A methionine in the middle of a helix, with a glutamate beside it and small alanines nearby, marked the binding site on the target, an ABM domain-containing protein from Chloroflexota. A 64-residue minibinder was edited against this site, each trial starting from the best design so far, the current lead. All structures and binding effects here were predicted by a model, and experiments might show something different.

Target sequence: MTAYTIATHPVKDFDSWKAAFDSGLEMRQAAGELSATVIRGGDDGNQVTVINTWTSLEQANAMLNNPEMKPMMEAAGVLEFPTIIMGNSV

Starting binder: MKTRKEKIKEEARRLYKRSKKELIENGVDEDDADIIIKFMLSMYLLVQGFSPEEIREFFKELLR

Predicted complex (target, then binder):
């Protein structure tokens, strides 16, 4: 059973956002991330969708409920809080 | 003789330095890089069993 998150949001600059996202790989993996897929918008290259898998939804929720997540996302260049879908595979 | 937590803190310091260098090289300003790395390292240390107070002390020493 694998937990999924799907988050979509606009970014100020894709390349800067991607560098910030990539810099966190080891730390996200240690916190339970199993994979990440980055999808760049076909019409708007600064609209980004990320599909993550996690060992559990508990770990995904801990990340999303952290009050420091919003300032961290702003520092990484995210312009609006993401629309987030969460669930487990069947 | 190093404890498990001392070894983890050594690794966290290496991650901080490497990640900050990479972010700056990719155009992220220093203040934003510090915000990003502090969040990510805090989550890393929590998973490793550090208390919030131990994490606060880690950053106090790191950013001195």
């Amino acid at each position: 059973m694998t937990a999924y998150t799907i988050a979509t949001h606009p970014v100020k600059d894709f390349d800067s956002w991607k560098a910030a996202f990539d810099s966190g790989l080891e730390m996200r993996q240690a916190a339970g991330e199993l994979s990440a897929t980055v999808i760049r918008g076909g019409d708007d290259g600064n609209q980004v969708t990320v599909i993550n898998t996690w060992t559990s939804l508990e770990q995904a929720n801990a990340m999303l409920n952290n009050p420091e997540m919003k300032p961290m996302m702003e520092a990484a260049g995210v312009l609006e809080f993401p629309t987030i879908i969460m669930g487990n595979s069947v | 003789m190093k404890t498990r937590k001392e070894k983890i803190k050594e690794e966290a310091r290496r991650l901080y330095k490497r990640s900050k260098k990479e972010l700056i090289e990719n155009g992220v300003d220093e203040d934003d890089a510090d915000i990003i790395i502090k969040f990510m390292l805090s989550m890393y240390l929590l998973v490793q069993g550090f208390s919030p107070e131990e994490i606060r002390e880690f950053f106090k020493e790191l950013l001195r």

At the start, the binder's first helix lay along target Ala19, Ala20, Ser23 and Glu26. Its second helix covered that methionine, target Met27, and reached a patch running from target Met63 to Ala76. All swaps below are in the binder.

## Trial 1: I36Y/L41V

On this prediction, I36Y/L41V would make binding weaker. Binder Ile36 had rested on target Ala75 and Ala76, and binder Leu41 on target Met27. The variant could not be placed reliably, so its contacts were unknown. Tyrosine may have been too bulky for the alanine patch, or valine too short for the methionine. Neither swap was kept.

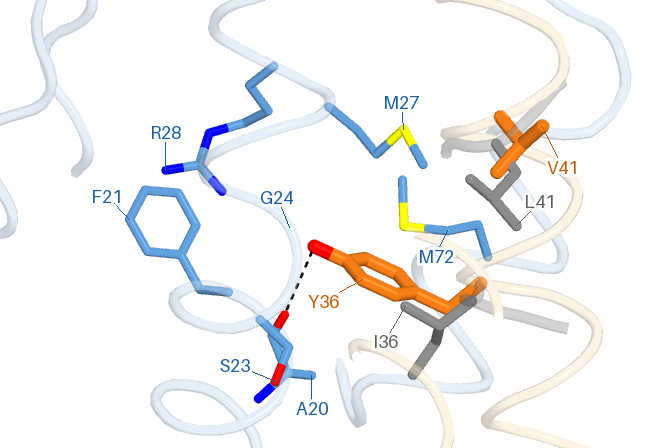
I36Y/L41V near target Gly24, Met27 and Met72, with old side chains in gray, new ones in orange and target residues in blue. Here and below, any dashes link polar atoms that lie close in one sampled model; a bond that most other predictions lack is treated as absent in the text.

## Trial 2: D32W

D32W was flagged for a predicted loss of affinity. Binder Asp32, early in the second helix, had touched target Ala75, and with tryptophan there the model settled on no dependable arrangement. The large ring plausibly did not fit where the chains came close. Asp32 stayed.

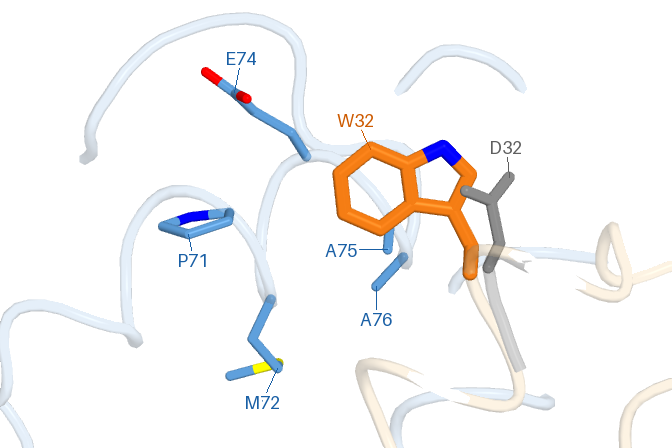
D32W, laid onto the earlier design's pose, near target Pro71, Glu74 and Ala75.

## Trial 3: V28F

With V28F, modelled binding improved greatly over the current lead. Binder Val28, in the loop between the helices, had only grazed target Ser16. Phenylalanine lay against target Ser16, Ala20 and Ala76, although binder Met40 lost contact with target Met72. The ring probably filled a space over these small residues that valine could not span, bridging both sides of the site. V28F was carried forward.

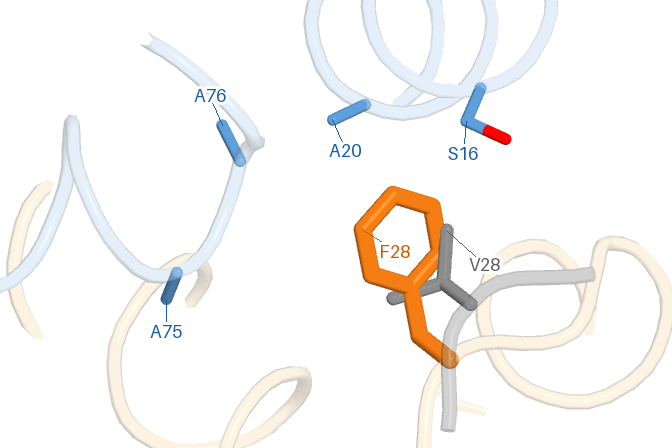
V28F with target Ser16, Ala20, Ala75 and Ala76.

## Trial 4: I35K/Y44M

Predicted binding after I35K/Y44M was stronger. In the current lead, binder Ile35 had touched target Pro71, Met72 and Ala75, of which lysine kept only Ala75. Farther along the second helix, binder Tyr44 had touched target Ala30, while methionine reached target Met27 as well. A flexible nonpolar chain may have fitted that surface better, and lysine may have suited a partly exposed edge, but their effects could not be separated. Both were kept.

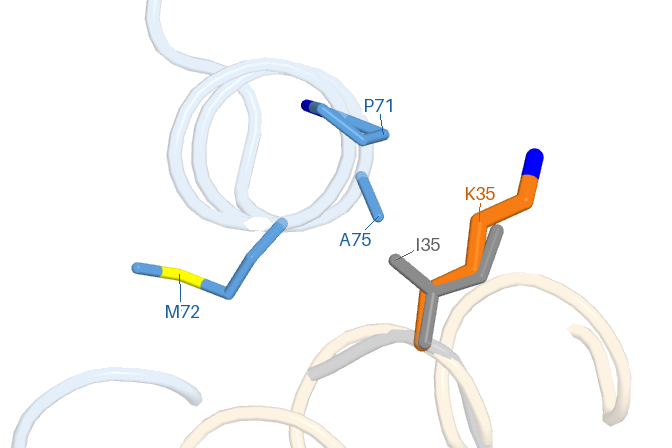
I35K with target Pro71, Met72 and Ala75.

## Trial 5: I36R/I37T

In the presence of I36R/I37T, computed binding appeared sharply diminished. Binder Ile36 had covered target Ala75 and Ala76, whereas binder Ile37 had just brushed target Met27. No trustworthy complex emerged. Pressing a charge against alanine methyl groups would likely be costly, and threonine may also have weakened the helix. The pair was dropped.

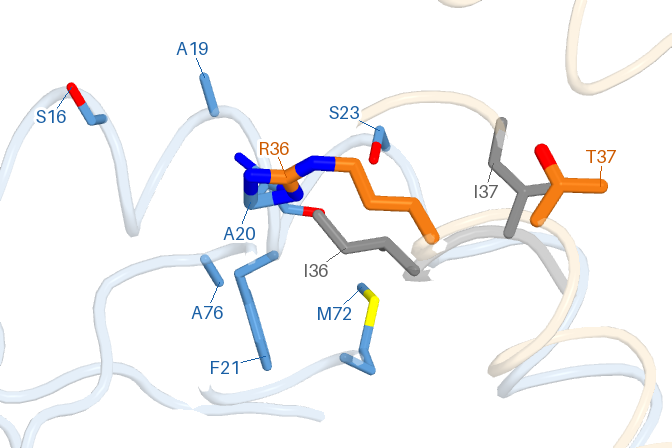
I36R/I37T near target Ala20, Ser23, Met72 and Ala76.

## Trial 6: D32A/I36K

For the modelled complex, D32A/I36K was a strongly affinity-reducing change. Binder Asp32 and Ile36 had both met target Ala75, and the variant's position on the target was uncertain. As with arginine, a charge in place of Ile36 was a plausible cause, though losing the aspartate could have contributed. The current lead stood.

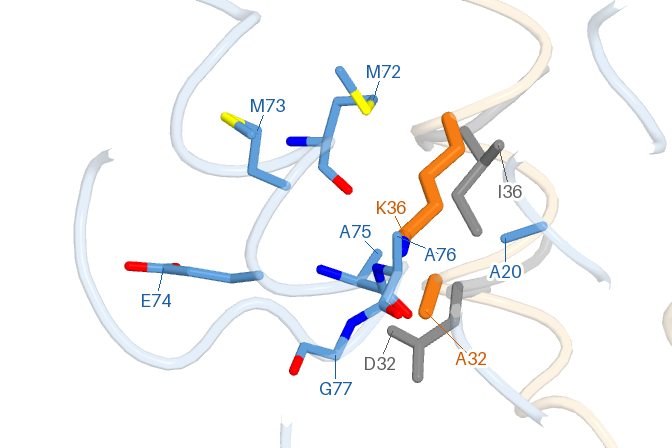
D32A/I36K, laid onto the earlier design's pose, near target Met72, Ala75 and Ala76.

## Trial 7: N26H

By the model's estimate, N26H would leave binding about the same. Binder Asn26, at the end of the first helix, had leaned on target Ala19, and histidine did likewise. Either polar side chain seemed adequate for this peripheral contact, and asparagine was retained.

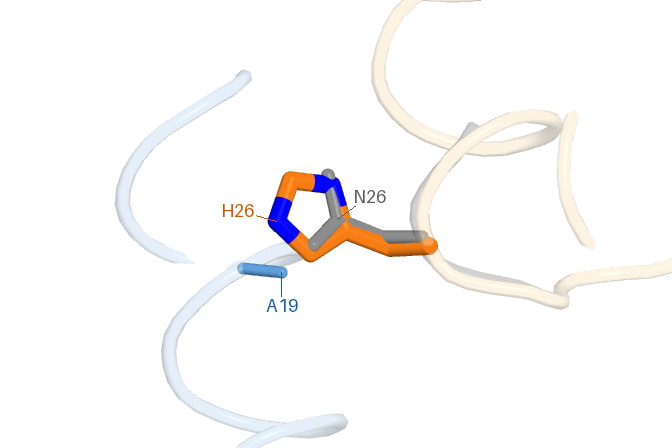
N26H beside target Ala19.

## Trial 8: L15K

The prediction flagged L15K for a large loss of affinity. Binder Leu15, in the first helix, had lain against target Glu26 and Met27. Lysine kept only Met27 and formed no salt bridge with the glutamate. New contacts from binder Lys35 to target Pro71 and from binder Lys38 to target Glu68 did not compensate. Despite the nearby acid, this position apparently needed leucine's branched nonpolar surface, and Leu15 stayed.

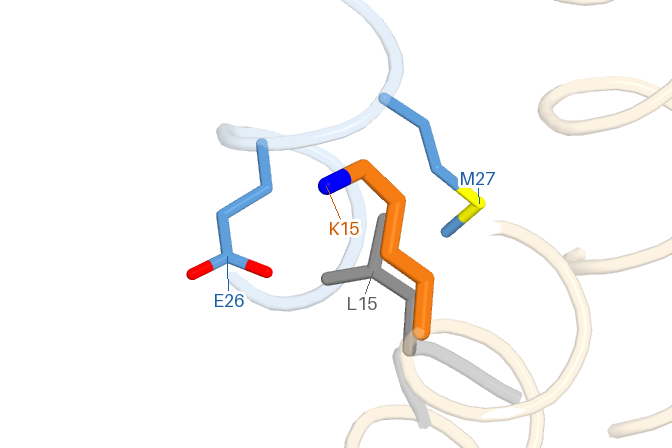
L15K with target Glu26 and Met27.

## Trial 9: S19F/I37F

With S19F/I37F, computed binding deteriorated relative to the current lead. Binder Ser19 had hydrogen-bonded to the backbone of target Ser23. Phe19 traded that bond for packing against target Ser23 and Met27, and binder Phe37 also settled on Met27.

Elsewhere, binder Glu22 and Ser42 gained hydrogen bonds to target Ser23 and Asn66, respectively, and binder Lys38 met target Glu68. However, binder Leu15 came away from target Glu26 and Met27, and binder Leu23 from target Ser23. The rings may have displaced packing worth more than they added. Both were discarded.

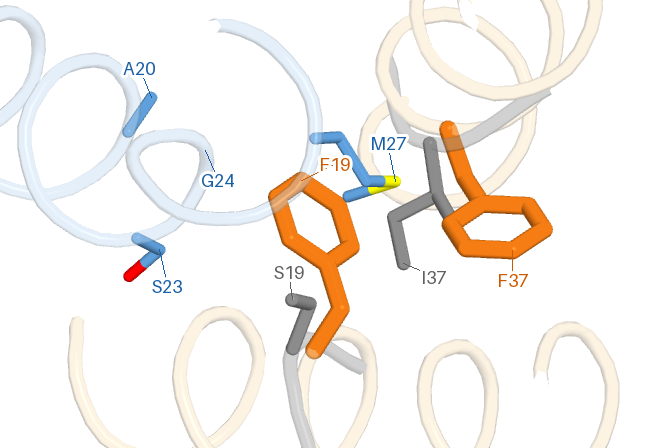
S19F/I37F with target Ala20, Ser23, Gly24 and Met27.

## Trial 10: I36R/F39Y

Binding after I36R/F39Y was predicted to be much weaker. Binder Phe39 had nestled among target Met63, Asn66, Glu68, Met69 and Met72, with binder Ile36 on the adjacent alanines. The variant had no reliable placement and was set aside. A hydroxyl might sit poorly among methionines, but I36R had already appeared in a large loss, so tyrosine's own effect remained unknown.

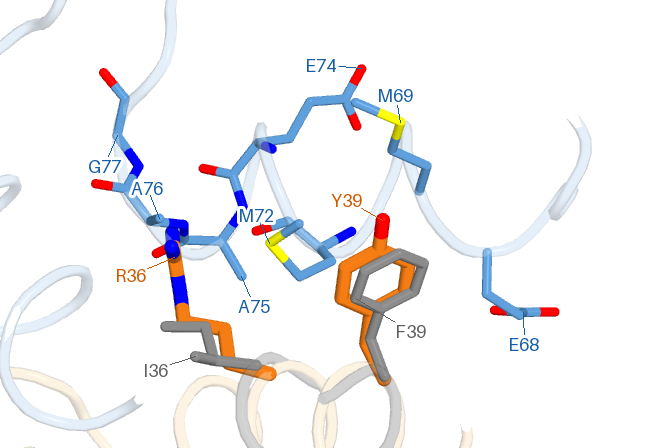
I36R/F39Y, laid onto the earlier design's pose, near target Met69, Met72, Ala75 and Ala76.

## Trial 11: D32L/K35R

With D32L/K35R present, modelled binding appeared greatly reduced. Binder Asp32 and Lys35, a helical turn apart, had both touched target Ala75. The new complex was too uncertain for contacts to explain the result, although larger side chains may have crowded this spot. Neither swap was adopted.

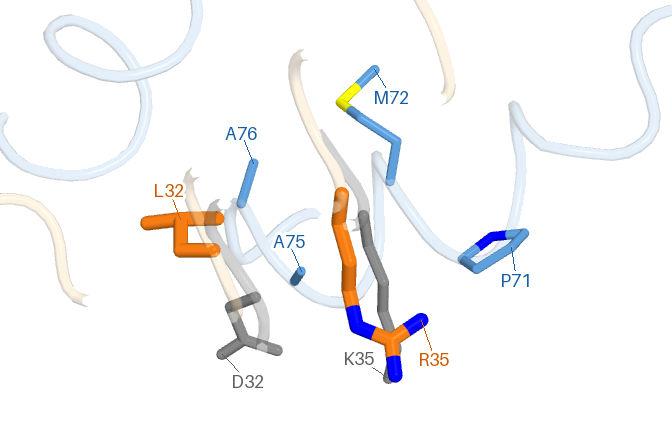
D32L/K35R near target Pro71, Met72, Ala75 and Ala76.

## Trial 12: D32T/V47M

In the computed complex, D32T/V47M was a roughly affinity-neutral change. Binder Thr32 preserved aspartate's contact with target Ala75, suggesting that a small polar residue could serve there without a charge. At the other end of the helix, binder Met47 kept valine's contact with target Ala31 and added target Glu58 and Gln59. The longer reach brought no net benefit in this pair, and the current lead was unchanged.

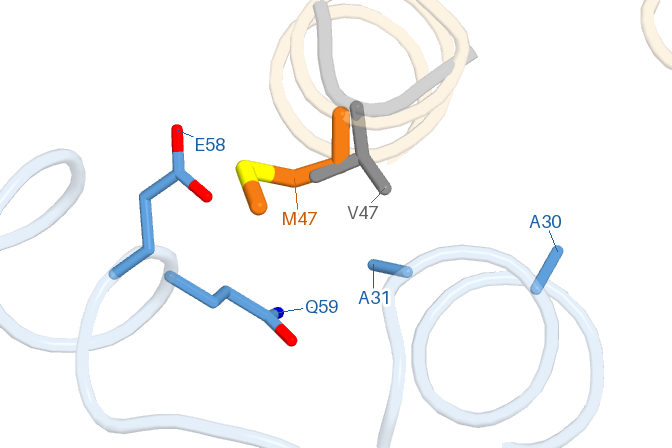
V47M with target Ala30, Ala31, Glu58 and Gln59.

## Trial 13: E22T/D32W

On this prediction, E22T/D32W would weaken binding severely. Binder Glu22 had lain against target Ser23, and binder Asp32 against target Ala75. The model could not position the variant with confidence. D32W alone had hurt an earlier design, making its bulk the likelier cause, though shortening Glu22 may have added to the loss. Both were rejected.

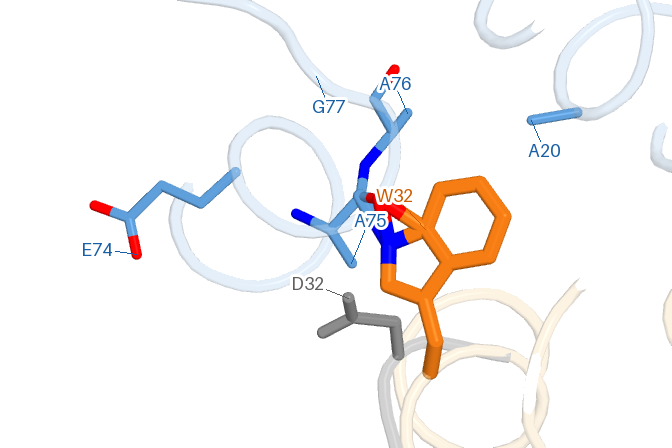
D32W near target Glu74, Ala75 and Ala76.

## Trial 14: E11R/M40L

E11R/M40L was flagged for a predicted gain in affinity. Binder Glu11, in the first helix, had held a negative charge close to target Glu26, whereas arginine lay against that glutamate and formed a salt bridge. Binder Met40 had touched target Gly24 and Met27, and leucine kept only Met27, which binder Met44 ceased to touch. Turning repulsion into attraction was the most natural explanation, though neither swap was tested alone. Both entered the current lead.

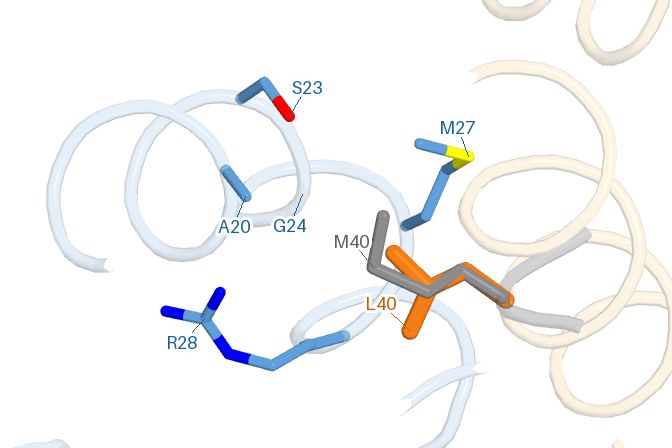
M40L near target Ser23, Gly24 and Met27.

## Trial 15: L40N/V47A

Binding after L40N/V47A was computed to be stronger. Like their predecessors, binder Asn40 touched target Met27 and binder Ala47 touched target Ala31. The differences lay elsewhere: binder Lys38 gained packing and a salt bridge with target Glu68, binder Lys35 reached target Pro71, and binder Phe28 left target Ala76. The swaps may together have let the second helix settle differently, but their own contacts did not explain the gain. Both were carried forward.

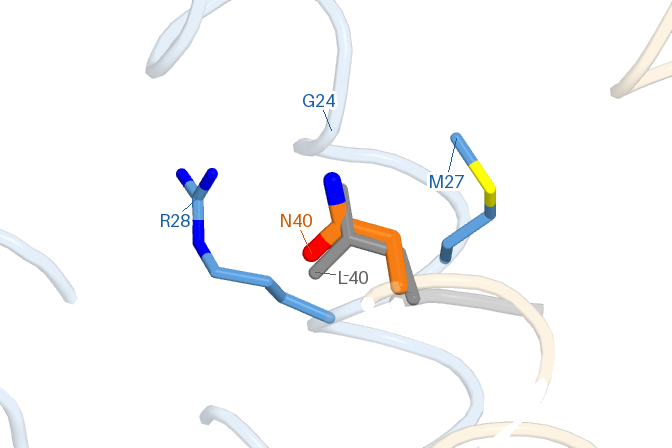
L40N with target Gly24, Met27 and Arg28.

## Trial 16: L46H

In the presence of L46H, predicted binding appeared essentially unaffected. Binder Leu46, late in the second helix, had made no consistent contact, while histidine reached target Ala62. That touch at the rim seemed to be worth little, and leucine was retained.

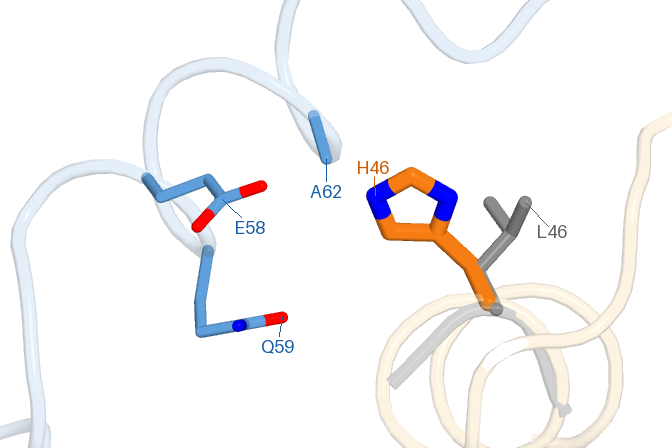
L46H near target Glu58, Gln59 and Ala62.

## What the predictions favored

The best design came from trial 15 and carried E11R/V28F/I35K/M40N/Y44M/V47A relative to the start. It was predicted to bind far better than the starting binder, with a confidently modelled interface.

Final binder: MKTRKEKIKERARRLYKRSKKELIENGFDEDDADKIIKFNLSMMLLAQGFSPEEIREFFKELLR

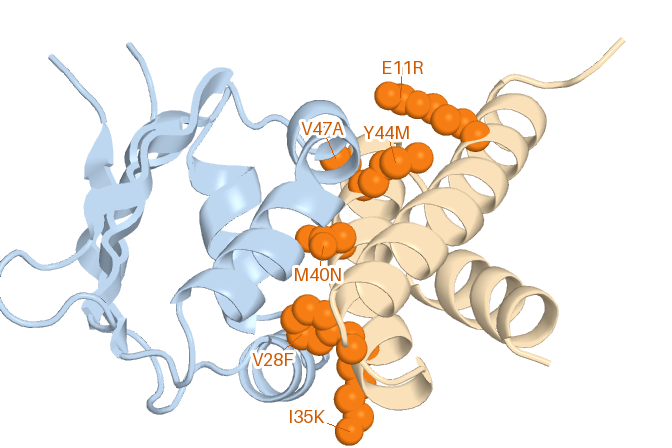
The whole final complex, with the target in pale blue, the binder in pale orange and side chains that differ from the start as orange spheres.

The predictions favored nonpolar cover for the target's alanines and methionines. The clearest evidence, from single swaps, supported an aromatic ring at binder position 28, over target Ser16 and Ala20, and leucine at binder position 15, against target Glu26 and Met27. Binder Ile36 on target Ala75 and Ala76, and binder Phe39 among the methionines, persisted in every lead. Every variant that replaced Ile36 fared worse, though each carried a second swap.

Around this core, the favored design paired binder Arg11 and Arg18 with target Glu26, and binder Lys38 with target Glu68. Binder Ser19 and Gln48 hydrogen-bonded to the target backbone, and binder Ser42 to target Asn66. Binder Asn40, Leu41 and Met44 gathered around target Met27, while alanine sufficed at binder position 47.

The predictions argued against large side chains at binder position 32, lysine at 15, charged or aromatic residues at 36, and paired rings at 19 and 37. Extra contacts at the rim, from binder positions 46 and 47, brought no evident predicted gain.